The starting design is an antibody Fv directed at a sequence from the cAMP-dependent protein kinase catalytic subunit of Mucorales, possibly a single domain. Every structure and every effect on binding described here is predicted by computer, not measured.

Target: MSSNYIVTFKKDTPDHVIEEEVKKVEQSGCTIKHRYNAAIKGFSVEVPDEHVSTLSFKGEHVNGVEADGEVTTQGKALLQ

Starting design: VH: QVQLQESGPGLVKPSQTLSLTCSFSGFSVNSPLFFIGWIRQPSGKGLEWLAYISLRYDPYYNPSLKSRLTISKDTSKNQVSLKITSVTAADTAVYFCARSKPFEKFYWGQGTLVTVSS VL: DIQMTQSTSSLSASVGDRVTITCRASQRIGDGLAWYQQKPGKAVKLLIYYASELASGVPSRFSGSGSGTDYTLTISSLQQEDFATYFCQQFDSDPFTFGQGTKLEIK

Binder residues carry HC for heavy chain or LC for light chain, and all others belong to the target. Numbering runs sequentially along each chain.

The Fv sits over a target loop, N37 to I40, and the neighboring strands. HC F35, HC Y52, HC F103 and LC F96 gather around the nonpolar A38, A39 and I40, while HC L33 and HC P102 cover I6. On one flank, HC R56 forms a salt bridge with E66 and HC Y57 hydrogen-bonds to T8 and N63. On the other, LC D31 hydrogen-bonds to H34 and LC Y50 to Y36. Each variant is compared with its parent, the best design so far.

What happens when HC R56Y, HC Y60N, HC F103P and LC D92W arrive together? Predicted binding is improved, and this variant becomes the parent. In CDR-L3, LC W92 lies against R35 and N37, where aspartate only grazed the loop. In CDR-H3, HC P103 meets A39 and I40 rather than A38 and I40. HC Y56 gives up the salt bridge, HC 60 stays out of contact, and hydrogen bonds to T8 and A39 go. The tryptophan's broad surface may offset these losses, though this variant cannot apportion credit.

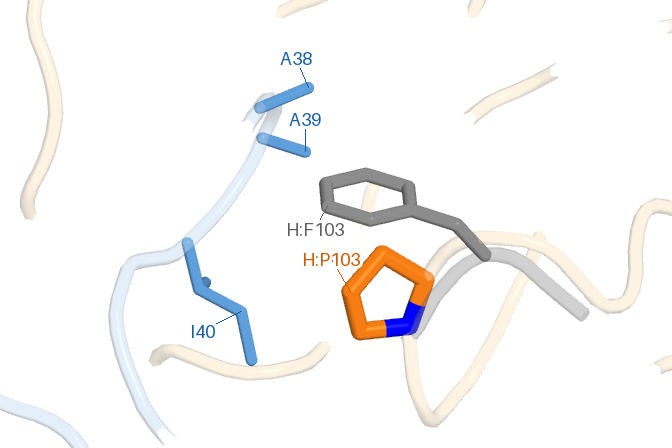
HC F103P beside target A38, A39 and I40, with the old side chain gray, the new one orange and target residues blue. Throughout, dashed lines are the polar contacts of just the one model drawn; the text follows the consensus of the predictions, so the two can differ.

What does HC L33H do in CDR-H1? The variant is predicted to bind more weakly. Leucine touches I6, I40 and E66, whereas histidine keeps only E66. The two isoleucines probably prefer a nonpolar neighbor.

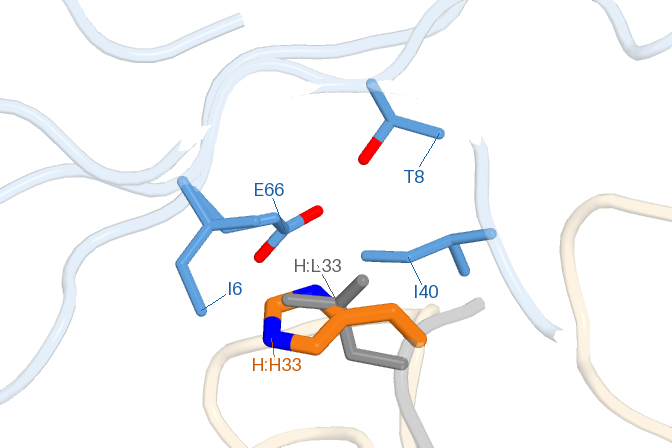
HC L33H with target I6, T8, I40 and E66.

And if HC L33H comes with HC E104W and LC W92T? Predicted binding is reduced. The histidine now hydrogen-bonds to E66, and HC W104 reaches beyond Y36 to A38 and I40. But LC T92 abandons R35 and N37, and LC Y50 loses its hydrogen bond to Y36. The gains apparently do not repay the losses.

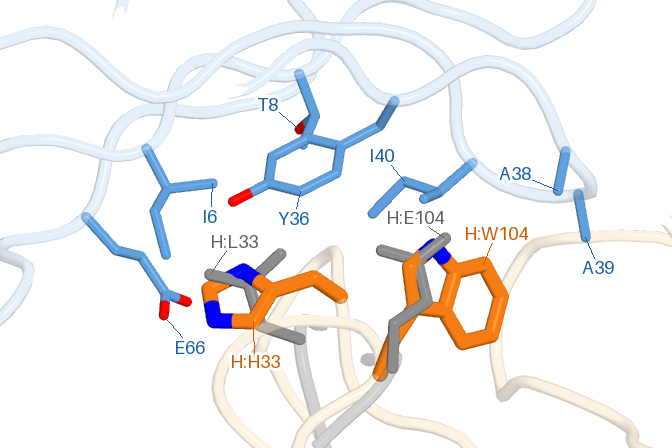
HC L33H and HC E104W with target I6, Y36, I40 and E66.

How do HC F35V, HC Y56H, HC K101R and LC W92S fare? The variant is less likely to bind, by the model. HC R101 gains a salt bridge to E66 and HC H56 brushes N63, but HC V35 loses I40 and LC S92 only skims the target. Shrinking two aromatic side chains may cost more than the charge pair returns.

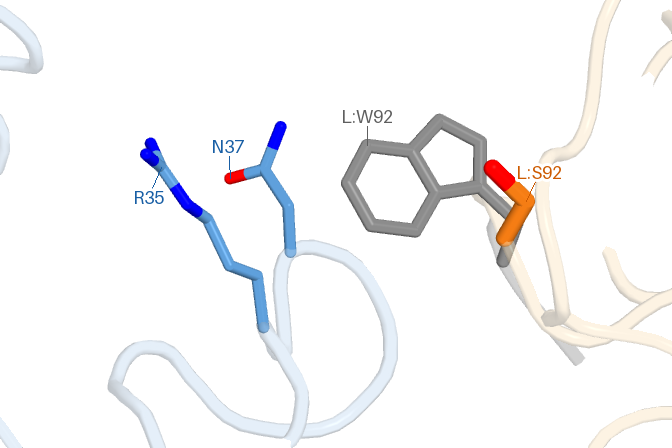
LC W92S with target R35 and N37.

What if LC W92D alone restores the original aspartate? Predicted binding is reduced. Close contact with R35 and N37 disappears, with nothing gained or lost elsewhere, so this isolates the tryptophan's value. An acid might seem a natural partner for R35, but a broad ring appears to suit this surface better.

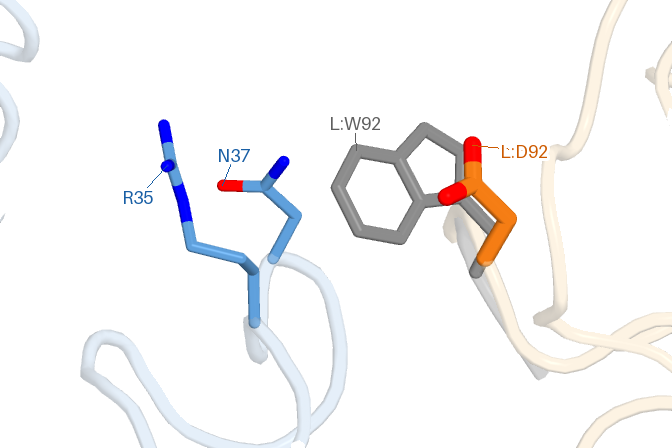
LC W92D with target R35 and N37.

Where do HC S31H, HC F35L, HC Y57H and HC E104I lead? The variant is predicted to bind more weakly. HC H31 loses serine's hydrogen bond to E66, and HC H57 trades a bond to N63 for one to the A39 backbone. HC I104 reaches I40, but HC 33, HC 35, HC 57 and HC 103 all leave it. Loosening that nonpolar cluster is a plausible cause.

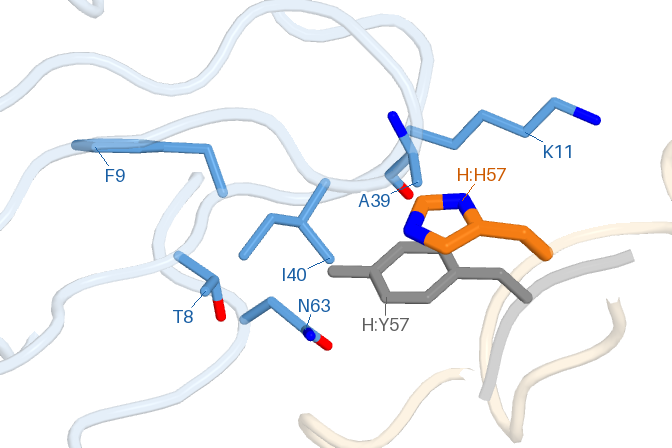
HC Y57H with target K11, A39, I40 and N63.

What about LC F96N in CDR-L3? By the model, binding becomes less likely. Phenylalanine rests on A38, while the smaller, polar asparagine finds no lasting contact. The alanine's methyl group seems to benefit from nonpolar cover.

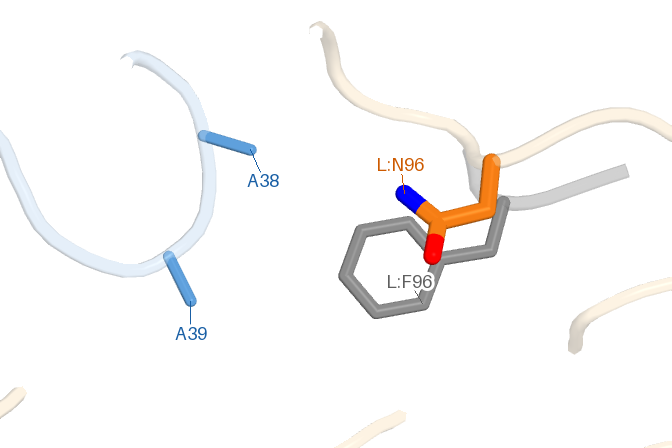
LC F96N with target A38 and A39.

What follows from HC L33K, HC Y52W, HC P102F and LC F96I? Predicted binding is reduced. HC W52 keeps A39 and HC F102 adds I40 to I6, but HC K33 leaves both isoleucines and LC I96 hardly reaches A38. These losses echo the single changes at HC 33 and LC 96, although neither is isolated here.

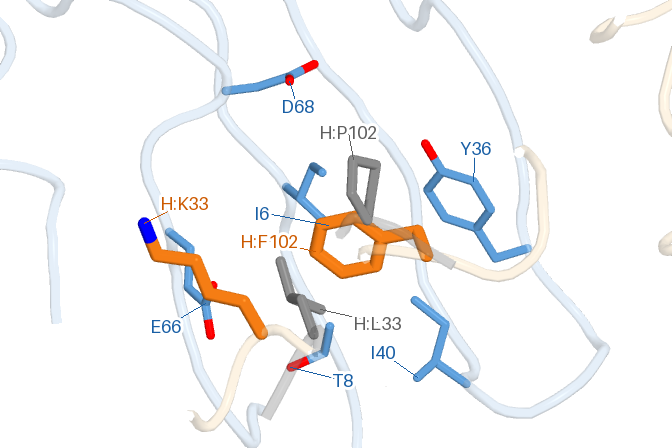
HC P102F and HC L33K with target I6, Y36, I40 and E66.

What does HC Y57D do in CDR-H2? The variant is predicted to bind much more tightly and becomes the parent. Tyrosine touches K11 and I40 and hydrogen-bonds to N63, yet aspartate holds no stable contact. Elsewhere, HC P102 gains Y36 and HC E104 hydrogen-bonds to H34. Removing the ring may let CDR-H3 settle, and a negative charge near K11 may help, but the contacts do not fully explain so large a gain.

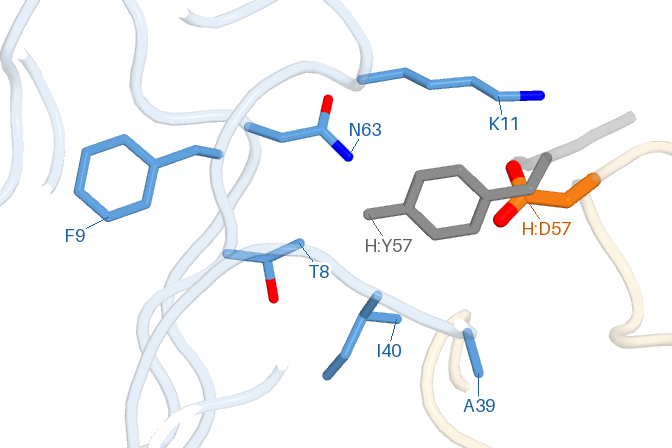
HC Y57D with target K11, A39, I40 and N63.

How does this parent take HC L33F, HC Y52K, HC P103D and LC Y50R? The variant is far less likely to bind, by the model. It cannot be placed reliably on the target, so its contacts are unknown. The old residues cover I6, H34, Y36, A39 and I40, and three new charges plus a bulkier ring may be incompatible with that largely nonpolar surface.

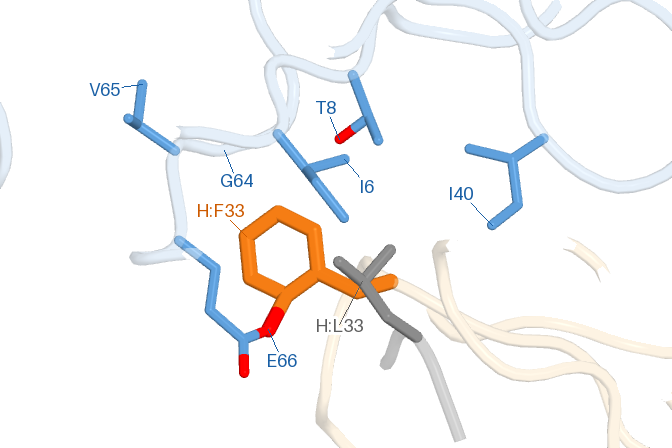
HC L33F with target I6, I40 and E66.

What comes of HC P102I, LC D31Y and LC Y50N? Predicted binding is greatly reduced. HC I102 keeps I6 but loses Y36, and the light-chain changes remove hydrogen bonds to H34 and Y36. CDR-H2 picks up contacts at F9, K11 and I40, which seem a poor substitute for holding that strand.

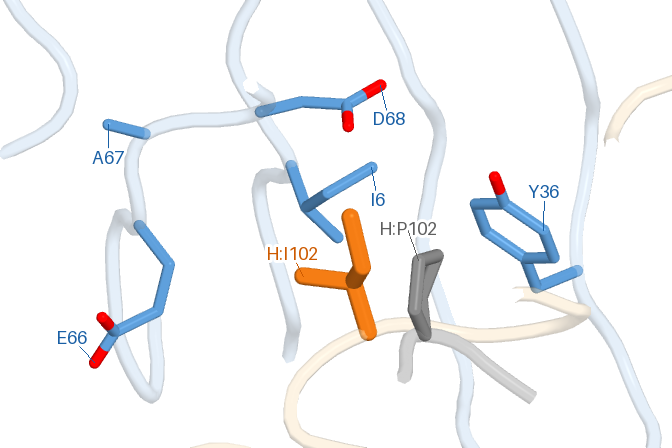
HC P102I with target I6, Y36 and E66.

And HC S31D, HC P102S, LC Y50F and LC E53H? This variant is predicted to bind much more weakly. HC D31 loses the hydrogen bond to E66 and may repel it, while HC S102 leaves Y36 and scarcely meets I6. LC F50 still lies against H34 and Y36 but lacks the hydroxyl that bonds to Y36, and LC H53 only grazes H34. The damage may be shared between both flanks.

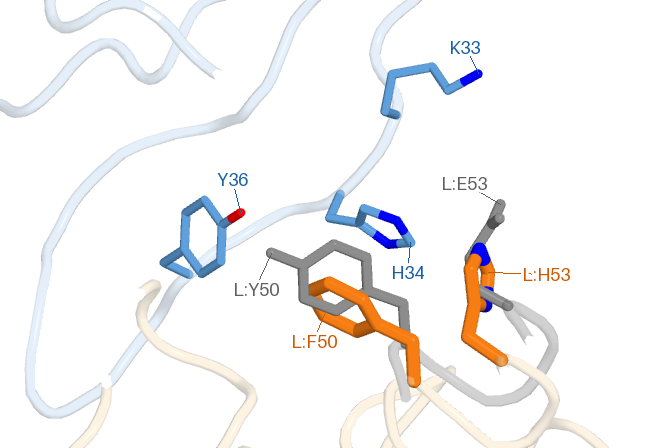
LC Y50F and LC E53H with target K33, H34 and Y36.

What does HC F35V do on its own? Predicted binding is reduced. Valine still touches A39 and I40, but HC L33 loses I40, HC P102 loses I6 and HC S31 loses its bond to E66. Other contacts form, yet the larger ring may be needed to keep these neighbors seated.

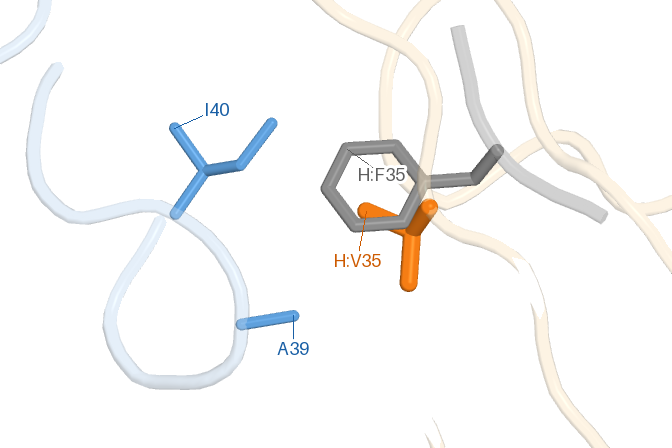
HC F35V with target A39 and I40.

What happens with HC P32H, HC L33Y, HC K101H and HC P103W? The model makes binding far less likely, and the Fv shifts on the target. HC H32 bonds to E66, but HC Y33 and HC H101 have no lasting partner, and HC W103 meets D68 instead of A39 and I40. The larger rings probably do not fit where leucine and proline sit.

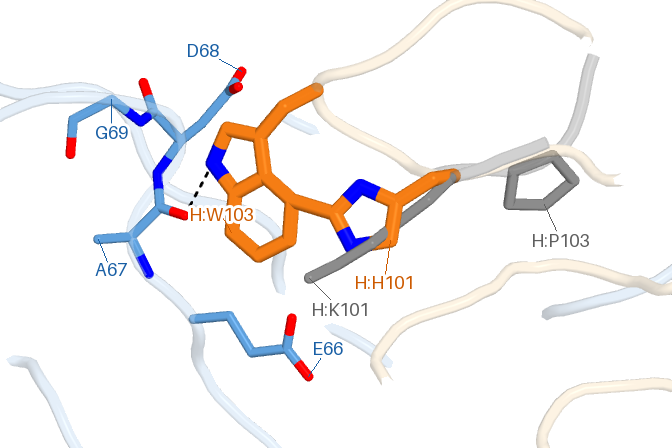
HC P103W and HC K101H with target E66, A67, D68 and G69, the old binder overlaid on the new pose.

How about HC E104Y, LC A55E and LC W92E? Predicted binding is sharply reduced, and again the pose moves. HC Y104 keeps Y36 but loses H34, LC E92 loses its hold on N37, and LC 55 remains out of contact. Removing the tryptophan likely contributes, since that alone hurt an earlier parent.

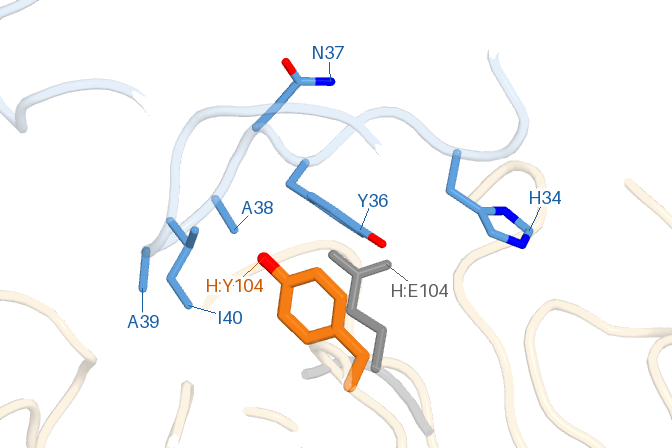
HC E104Y with target H34, Y36 and the loop from N37 to I40.

What do HC P32N, HC E104Q and LC F91L bring? The variant is predicted to bind more tightly and becomes the parent. HC N32 makes a backbone hydrogen bond to E66, plausibly through the amide hydrogen that proline lacks. HC Q104 keeps Y36 while releasing H34, LC L91 gives up a faint touch on A38, and neighboring LC W92 gains Y36. No one change can claim the improvement.

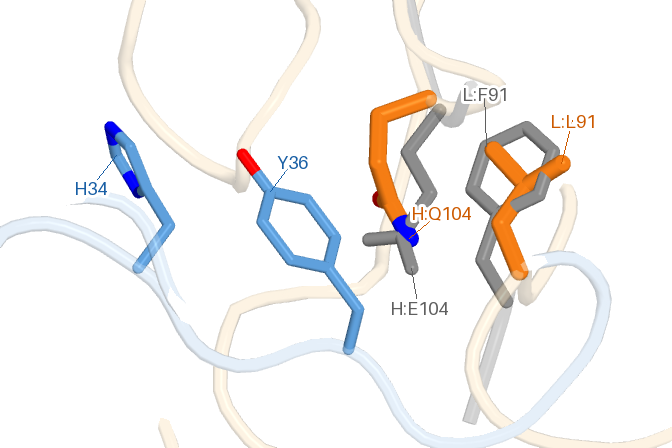
HC E104Q and LC F91L with target H34 and Y36.

What is the effect of HC P103E? The variant is predicted to bind far more weakly. Glutamate keeps A39 and I40, hydrogen-bonds to their backbone and adds A38. However, HC Q104 and LC W92 both lose Y36, and the latter's backbone bond to N37 breaks. Burying a charge and giving up proline's rigidity may outweigh the new bonds.

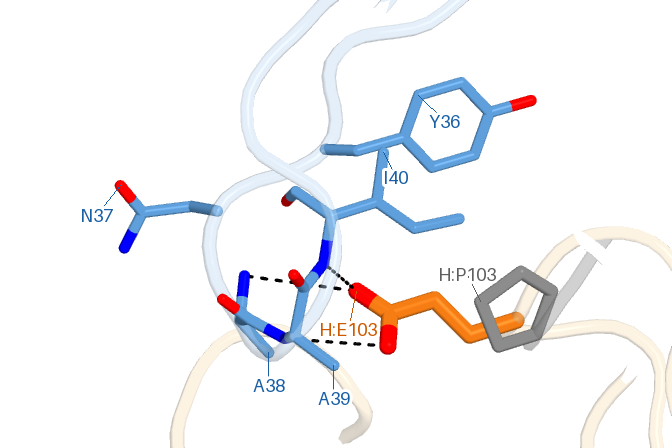
HC P103E with target Y36, N37, A38, A39 and I40.

And what of HC N32Y? Predicted binding is essentially unchanged, and the parent stays. Tyrosine makes the same backbone hydrogen bond to E66 as asparagine, suggesting that the main chain matters more here than the side chain.

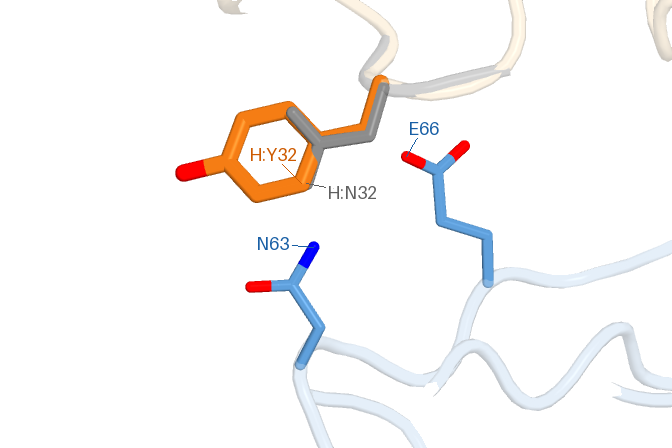
HC N32Y with target N63 and E66.

The best design therefore carries HC P32N, HC R56Y, HC Y57D, HC Y60N, HC F103P, HC E104Q, LC F91L and LC D92W. It is predicted to bind much more tightly than the start, with a confidently modelled interface.

Final design: VH: QVQLQESGPGLVKPSQTLSLTCSFSGFSVNSNLFFIGWIRQPSGKGLEWLAYISLYDDPNYNPSLKSRLTISKDTSKNQVSLKITSVTAADTAVYFCARSKPPQKFYWGQGTLVTVSS VL: DIQMTQSTSSLSASVGDRVTITCRASQRIGDGLAWYQQKPGKAVKLLIYYASELASGVPSRFSGSGSGTDYTLTISSLQQEDFATYFCQQLWSDPFTFGQGTKLEIK

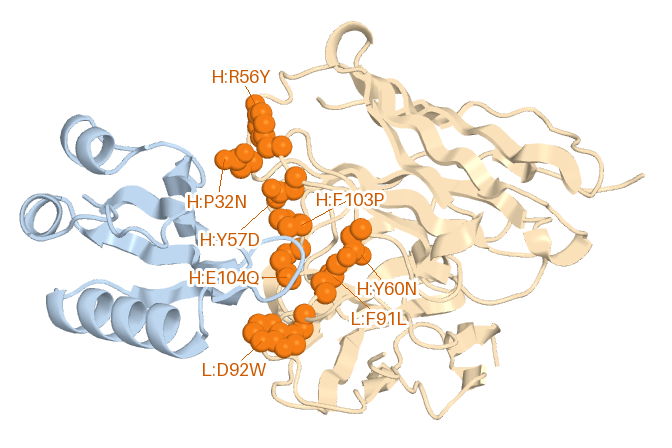
The final complex, with the target pale blue, the binder pale orange and side chains that differ from the start as orange spheres.

What, then, does this target want? The predictions favor close nonpolar cover over I6, A38, A39 and I40: leucine at HC 33, phenylalanine at HC 35 and LC 96, and proline at HC 103. HC P102 and HC Y52 join that patch, though neither is tested alone. Along H34 to N37, the predictions favor tryptophan at LC 92 and, on the evidence of combined changes, hydrogen bonds from LC D31 and LC Y50, with HC Q104 against Y36. At E66 they favor a small hydrogen-bond donor at HC 31 and an available backbone amide at HC 32. At HC 57, aspartate is strongly preferred to tyrosine despite having no stable contact.

The predictions disfavor charged or polar residues in the nonpolar center, smaller replacements for the rings at HC 35, LC 92 and LC 96, and probably extra bulk at HC 33 and HC 103. A new hydrogen bond or salt bridge is not expected to help if it costs that central fit.